The target was a helix-turn-helix type 11 domain-containing protein from Nitrososphaerota, possibly represented here by a single domain. The binder was an antibody Fv with a heavy and a light chain, each numbered sequentially. Every structure and effect described was computed, and none was measured.

Target sequence: MVYVWIFRRFPEGNIDPRQLRILLFLKNNGPHTSGEIARTLGYSAKYTRRALQFLRRIGAVDVYLKPRRGLEDFE

Starting binder: VH: QVQLVQSGAEVKKPGASVKVSCKASGYTFSYYITSWVRQAPGQGLEWMGWIVSDSDETSYNQKLQGRVTMTTDTSTSTAYMELRSLRSDDTAVYYCARTVYRRGRLFVYWGQGTLVTVSS VL: DIVMTQSPDSLAVSLGERATINCKSSQSLLDDELGDDGLTWYQQKPGQPPKLLIYWGTTRYSGVPDRFSGSGSGTDFTLTISSLQAEDVAVYYCQSTLQTPYTFGQGTKLEIK

The site on the target took in strand residues (Y3, W5 and D62 to K66), helical residues (S34, R49, Q53, R56 and R57) and loops around M1 and from P67 to E75. In the starting model, the light chain faced the aromatic pair Y3 and W5 and the helical arginines, while the heavy chain faced M1, Y64 and the loop that follows. Each candidate was made from the best design so far, called the reference, and compared with it.

The first candidate combined heavy R102Y, in CDR-H3, with light E33I, in CDR-L1. R102 had no steady target contact. E33 packed against target Y3, W5 and R49, hydrogen-bonded to W5 and S34, and shared a backbone hydrogen bond with Q53. Against the reference, the pair was predicted to leave a far poorer binder, and no reliable pose emerged. Isoleucine cannot accept the hydrogen bonds of a carboxylate, a plausible cause, although the two swaps were not separated.

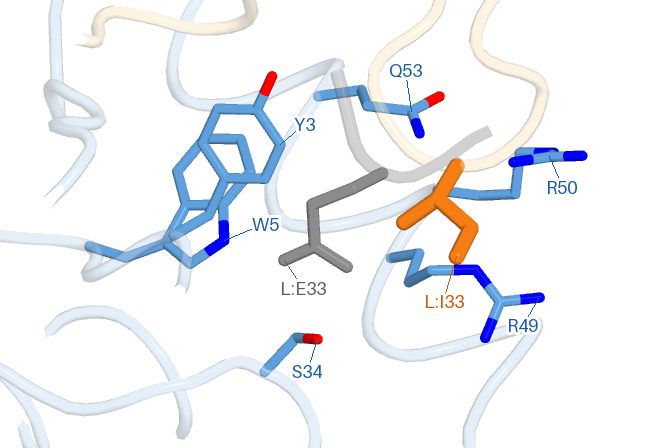
Light E33I on the reference pose near target Y3, W5, S34 and R49, with the old side chain gray, the new one orange and target residues blue. These views use one predicted model apiece and draw its polar contacts as dashes; some don't hold up in repeat predictions, and the text doesn't count them.

Heavy Y101A was paired with light L34W. Y101, in CDR-H3, rested on target Y64, and L34, in CDR-L1, lay against Y3, W5 and V63. This variant was predicted to bind much worse and could not be placed with confidence. Removing an aromatic ring from one contact or crowding a large one into the other could each have been responsible.

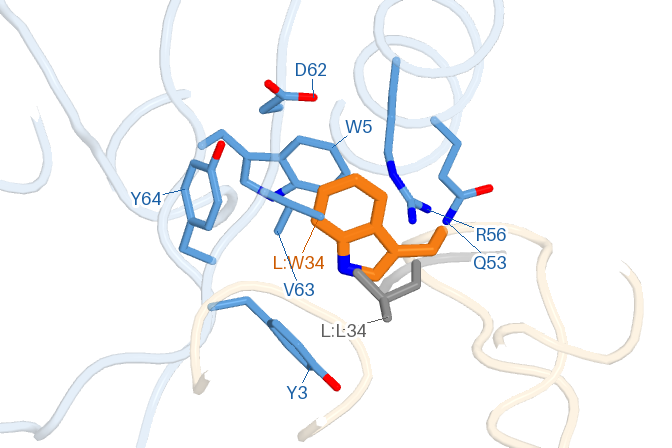
Light L34W, laid onto the reference pose, near target Y3, W5 and V63.

Light E33F was tested alone, replacing the glutamate that hydrogen-bonded to target W5 and S34 beside R49. Its computed effect on binding was a large reduction, with no dependable pose. This single swap suggested that a hydrophobic ring could not stand in for a polar, negatively charged group here, despite the aromatic neighbors.

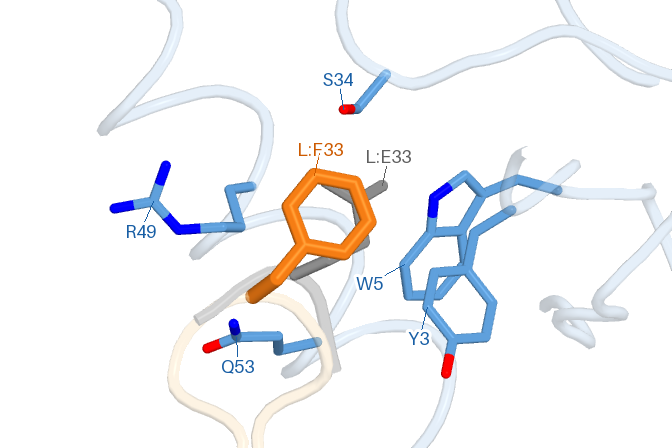
Light E33F with target Y3, W5, S34, R49 and Q53.

Heavy S55H accompanied light L34P. S55, in CDR-H2, made no lasting contact, whereas L34 covered target Y3, W5 and V63. With both in place, the binder was predicted to underperform the reference by a wide margin, and its position was uncertain. Proline restricts the backbone and may have distorted CDR-L1, but the histidine could not be excluded as a cause.

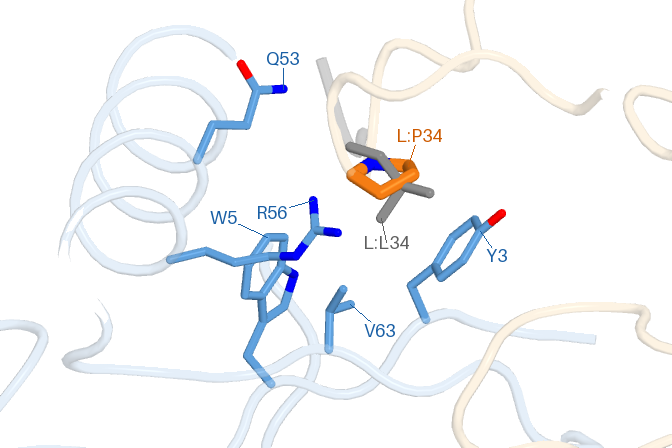
Light L34P with target Y3, W5 and V63.

Light G35S and D36F changed adjacent CDR-L1 residues. G35 only grazed target Q53, and D36 formed a salt bridge with R56. With these installed, the binder was expected to prove far inferior, and modelling gave no trustworthy pose. Phenylalanine removed the charge facing R56, while serine may have disfavored a loop shape open to glycine. Their shares of the loss were unknown.

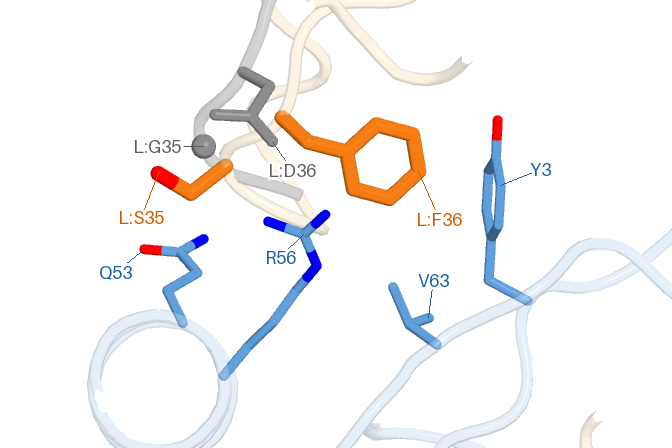
Light D36F and G35S with target Y3, Q53, R56 and V63.

Light L34V and D36E altered the leucine lying on target Y3, W5 and V63 and the aspartate paired with R56. Against the reference, they were predicted to leave a better binder. V34 retained Y3 and V63, and E36 kept the salt bridge while also packing against R56. Elsewhere, heavy Y31 gained contact with target G70. Both swaps preserved the original chemistry and may have refined the fit, though neither could be credited alone. This candidate became the reference.

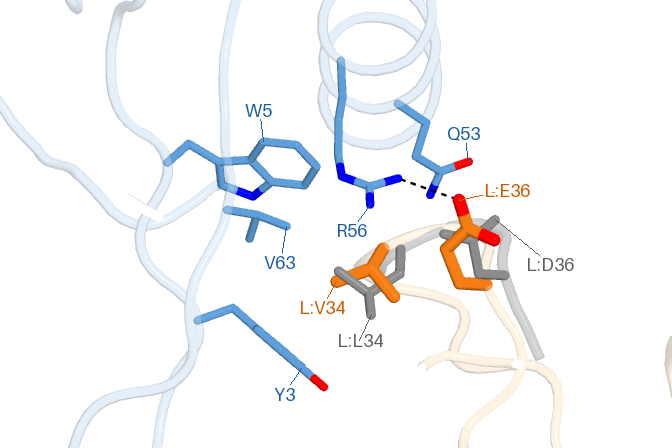
Light L34V and D36E with target Y3, W5, R56 and V63.

Light D32E lengthened a CDR-L1 residue that had a salt bridge to target R49 and a backbone hydrogen bond with Q53. The variant was predicted to bind about as well as the reference. E32 kept the backbone bond but lost the salt bridge, which therefore seemed to contribute little. The swap was not retained.

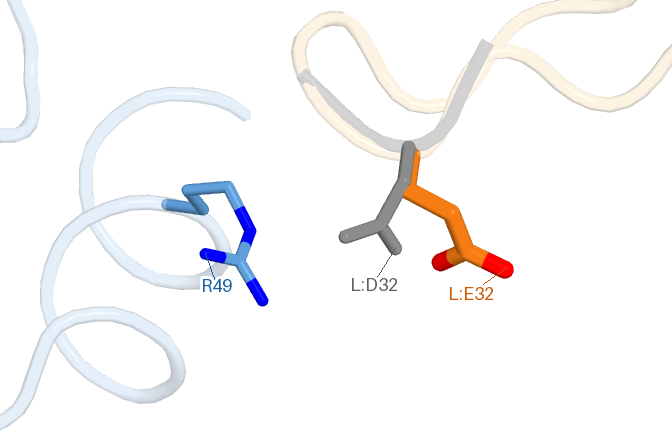
Light D32E beside target R49.

Heavy Y31M replaced a CDR-H1 tyrosine that lay against target P67, G70, L71 and D73 and hydrogen-bonded to the R69 backbone. Its predicted effect on binding was neutral. M31 touched only G70, implying that the tyrosine's extensive contact with this loop brought little net benefit. The reference stayed as it was.

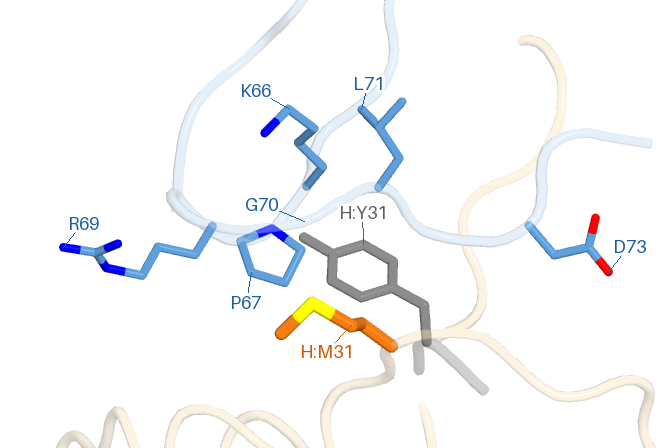
Heavy Y31M with target P67, R69, G70, L71 and D73.

Heavy R103M removed the charge from a CDR-H3 residue that packed against target E75. With it in place, the modelled binder roughly matched the reference. Methionine also packed against E75, so a long uncharged side chain apparently sufficed in this pose. R103 was kept.

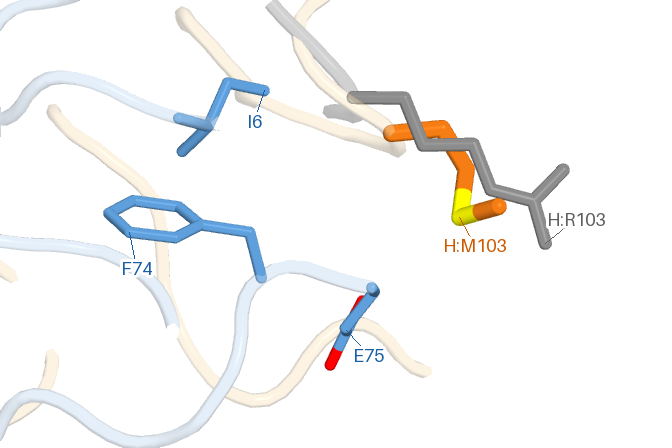
Heavy R103M with target I6, F74 and E75.

Heavy F29H was combined with light E33H. F29, in CDR-H1, barely reached target D73, while E33 still hydrogen-bonded to W5 and S34. With both installed, the binder was expected to prove markedly inferior. H33 kept the packing on Y3 and R49 and the backbone bond with Q53, but lost the bonds to W5 and S34. H29 had no steady contact. Heavy G104 gained a backbone hydrogen bond with target Y64, and heavy E57 lost its bond to M1. The result again pointed to the glutamate at light 33, although F29H might also have disturbed its own loop.

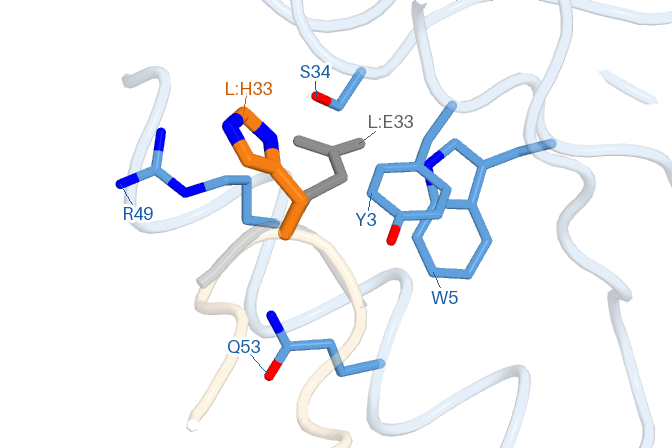
Light E33H with target Y3, W5, S34, R49 and Q53.

Light D32N put an amide in place of the carboxylate paired with target R49. Against the reference, it was predicted to leave binding essentially unchanged. As with D32E, the salt bridge disappeared and the backbone bond with Q53 survived, reinforcing the inference that this charge pair was dispensable. The swap was not carried forward.

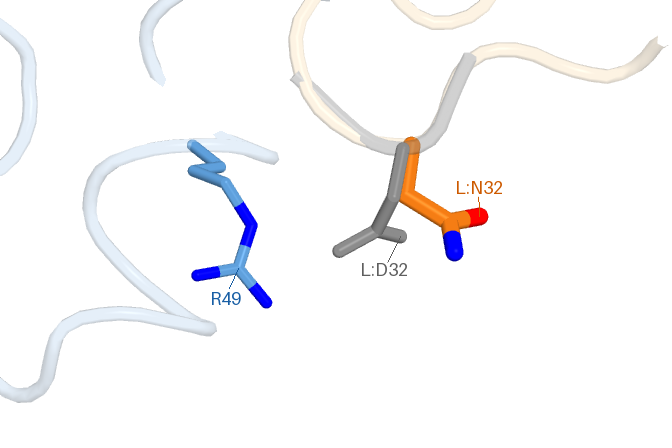
Light D32N beside target R49.

Heavy E57Y was paired with light E36D. E57, in CDR-H2, hydrogen-bonded to the backbone of target M1, and E36 packed and paired with R56. The variant was predicted to bind far worse and had no reliable pose. Aspartate at light 36 had supported a salt bridge in the starting design, so suspicion fell more on the bulky, uncharged tyrosine, without proof.

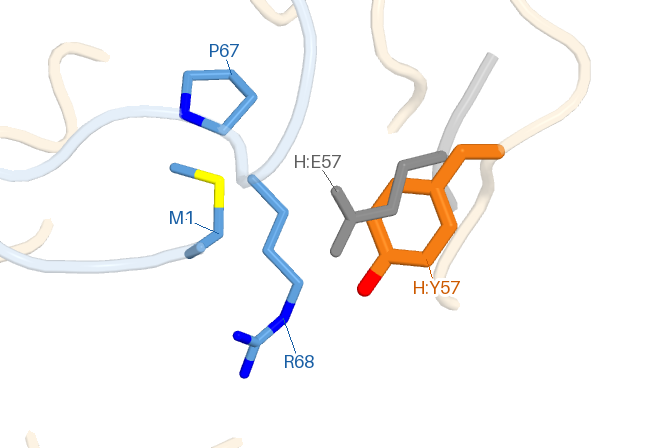
Heavy E57Y, laid onto the reference pose, near target M1, P67 and R68.

Heavy E57L and light G35Q replaced the glutamate bonded to target M1 and the glycine just reaching Q53. Their computed effect on binding was a large reduction, and the binder could not be positioned confidently. Leucine may have suited the polar backbone at M1 poorly, or glutamine may have strained CDR-L1. Neither position was ever changed alone.

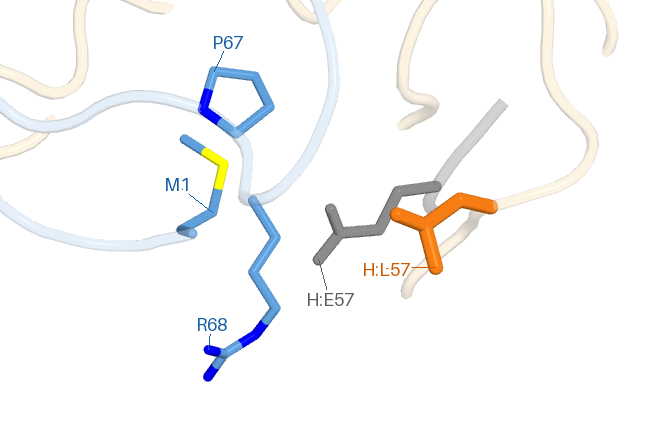
Heavy E57L, laid onto the reference pose, near target M1, P67 and R68.

Heavy Y31S was combined with heavy R102F. Y31 lay along the target loop from P67 to D73, and R102 only brushed F74 and E75. With both in place, the binder was predicted to outperform the reference. S31 made no steady contact, but F102 packed against target Y64. Heavy Y101 gained K66 and P67, and heavy S55 gained R69, while heavy E57 lost its bond to M1. The new aromatic contact, perhaps helped by the room left at position 31, may have seated CDR-H3 better along the target strand. The swaps were not tested apart, and both entered the reference.

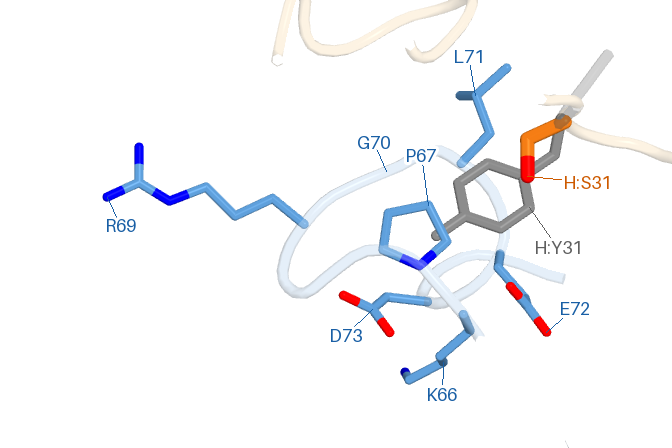
Heavy Y31S with target K66, P67, R69, G70, L71 and D73.

Light W56R replaced a CDR-L2 tryptophan that lay against target R56 and V63. With it installed, the binder was expected to prove inferior. The new arginine found no steady contact, and the pose shifted. Heavy S31 reached target L71 and heavy R103 paired with E75, but heavy Y101 left K66 and P67 and heavy S55 left R69. The swap probably traded a useful flat packing surface for a positive charge unwelcome near the target's arginine. It was set aside.

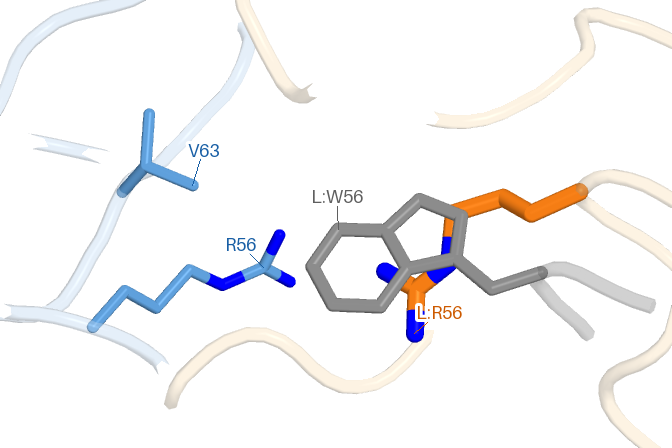
Light W56R with target R56 and V63.

Heavy R103H and G104N changed neighbors in CDR-H3. In this reference, R103 formed a salt bridge with target D62 and a backbone-to-backbone hydrogen bond with V63, despite lying near the like-charged R56. G104 lightly touched Y3 and L65. Against the reference, the pair was predicted to leave a poorer binder. Neither new residue held a steady contact, and heavy Y101 lost K66 and P67. New contacts, from heavy S31 and I33 to target L71 and from heavy D54 to G70, apparently did not compensate. Losing either the salt bridge or the flexible glycine may have loosened the loop. The earlier tolerance of R103M did not settle this, because R103 then had different partners.

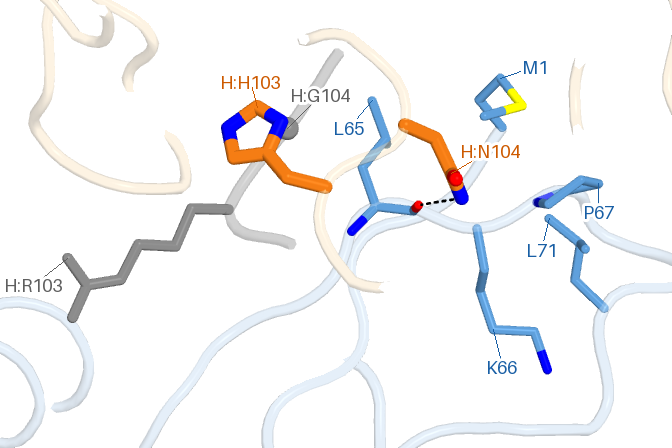
Heavy R103H and G104N, with the reference binder laid onto the new pose, near target M1, L65, K66, P67 and L71.

Heavy R105N shortened a CDR-H3 side chain that packed against target L65. The variant was predicted to bind better. N105 itself made only glancing contact with M1 and L65, but heavy Y101 gained packing on Y64 and heavy F102 on D62. The benefit therefore seemed indirect, with a smaller, neutral residue perhaps letting the rest of the loop settle against the strand. This candidate became the reference.

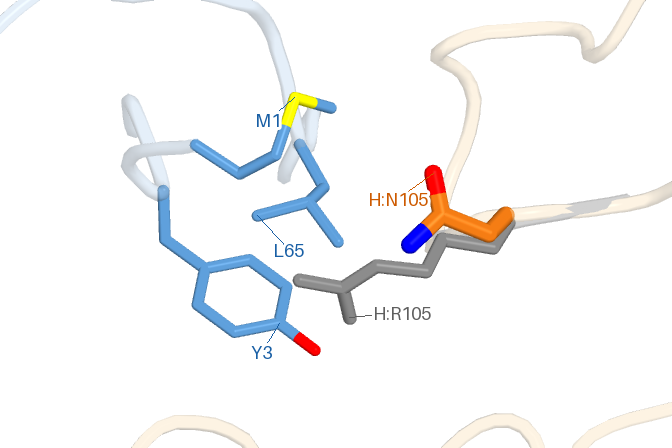
Heavy R105N with target M1, Y3 and L65.

Heavy Y32S removed a CDR-H1 ring that scarcely touched target E75. Its predicted effect on binding was neutral. S32 had no steady contact, consistent with a position at the margin of the interface. The swap was not adopted.

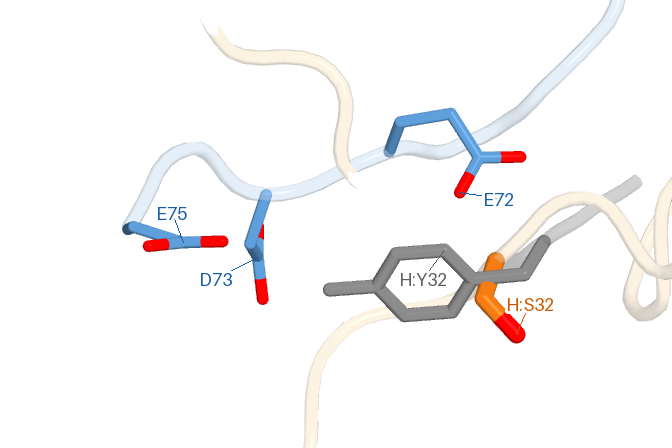
Heavy Y32S with target E72, D73 and E75.

The best design overall was thus the R105N candidate, which carried heavy Y31S, R102F and R105N together with light L34V and D36E. It was predicted to bind far better than the starting design, and its interface was modelled with confidence.

Final binder: VH: QVQLVQSGAEVKKPGASVKVSCKASGYTFSSYITSWVRQAPGQGLEWMGWIVSDSDETSYNQKLQGRVTMTTDTSTSTAYMELRSLRSDDTAVYYCARTVYFRGNLFVYWGQGTLVTVSS VL: DIVMTQSPDSLAVSLGERATINCKSSQSLLDDEVGEDGLTWYQQKPGQPPKLLIYWGTTRYSGVPDRFSGSGSGTDFTLTISSLQAEDVAVYYCQSTLQTPYTFGQGTKLEIK

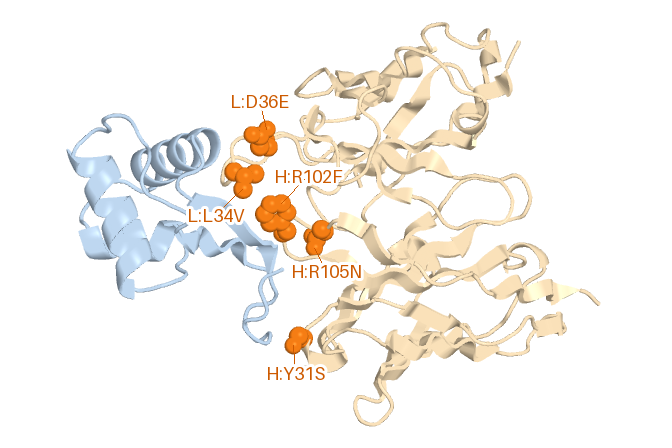
The final complex, with the target pale blue, the binder pale orange and the side chains that differ from the start as orange spheres.

On the light chain, the predictions favored an acidic CDR-L1 with a compact hydrophobic residue in its midst. The clearest preference was for glutamate at 33, hydrogen-bonded to target W5 and S34. Valine at 34 suited the patch formed by Y3, W5 and V63, while glutamate at 36 and tryptophan at 56 met target R56 with a negative charge and a flat ring. Light D31 also hydrogen-bonded to Y3, and light G35 bonded through its backbone to R57. Light 32 tolerated glutamate or asparagine.

On the heavy chain, the predictions favored a CDR-H3 lying along the target strand from D62 to K66. Aromatic residues at 101 and 102 supplied packing, Y101 and R103 made backbone hydrogen bonds with L65 and V63, R103 paired with D62, and a smaller, neutral residue served better than arginine at 105. Heavy R98 paired with target E75, and heavy I33 and V52 covered P67, though these were never varied. Heavy 31 and 32 did not need their rings.

The predictions argued most directly against phenylalanine at light 33 and arginine at light 56. With less certainty, because these swaps came in pairs, they also disfavored isoleucine or histidine at light 33, tryptophan or proline at light 34, phenylalanine at light 36, hydrophobic replacements for heavy E57, alanine at heavy 101, and replacing the loop glycines at light 35 and heavy 104.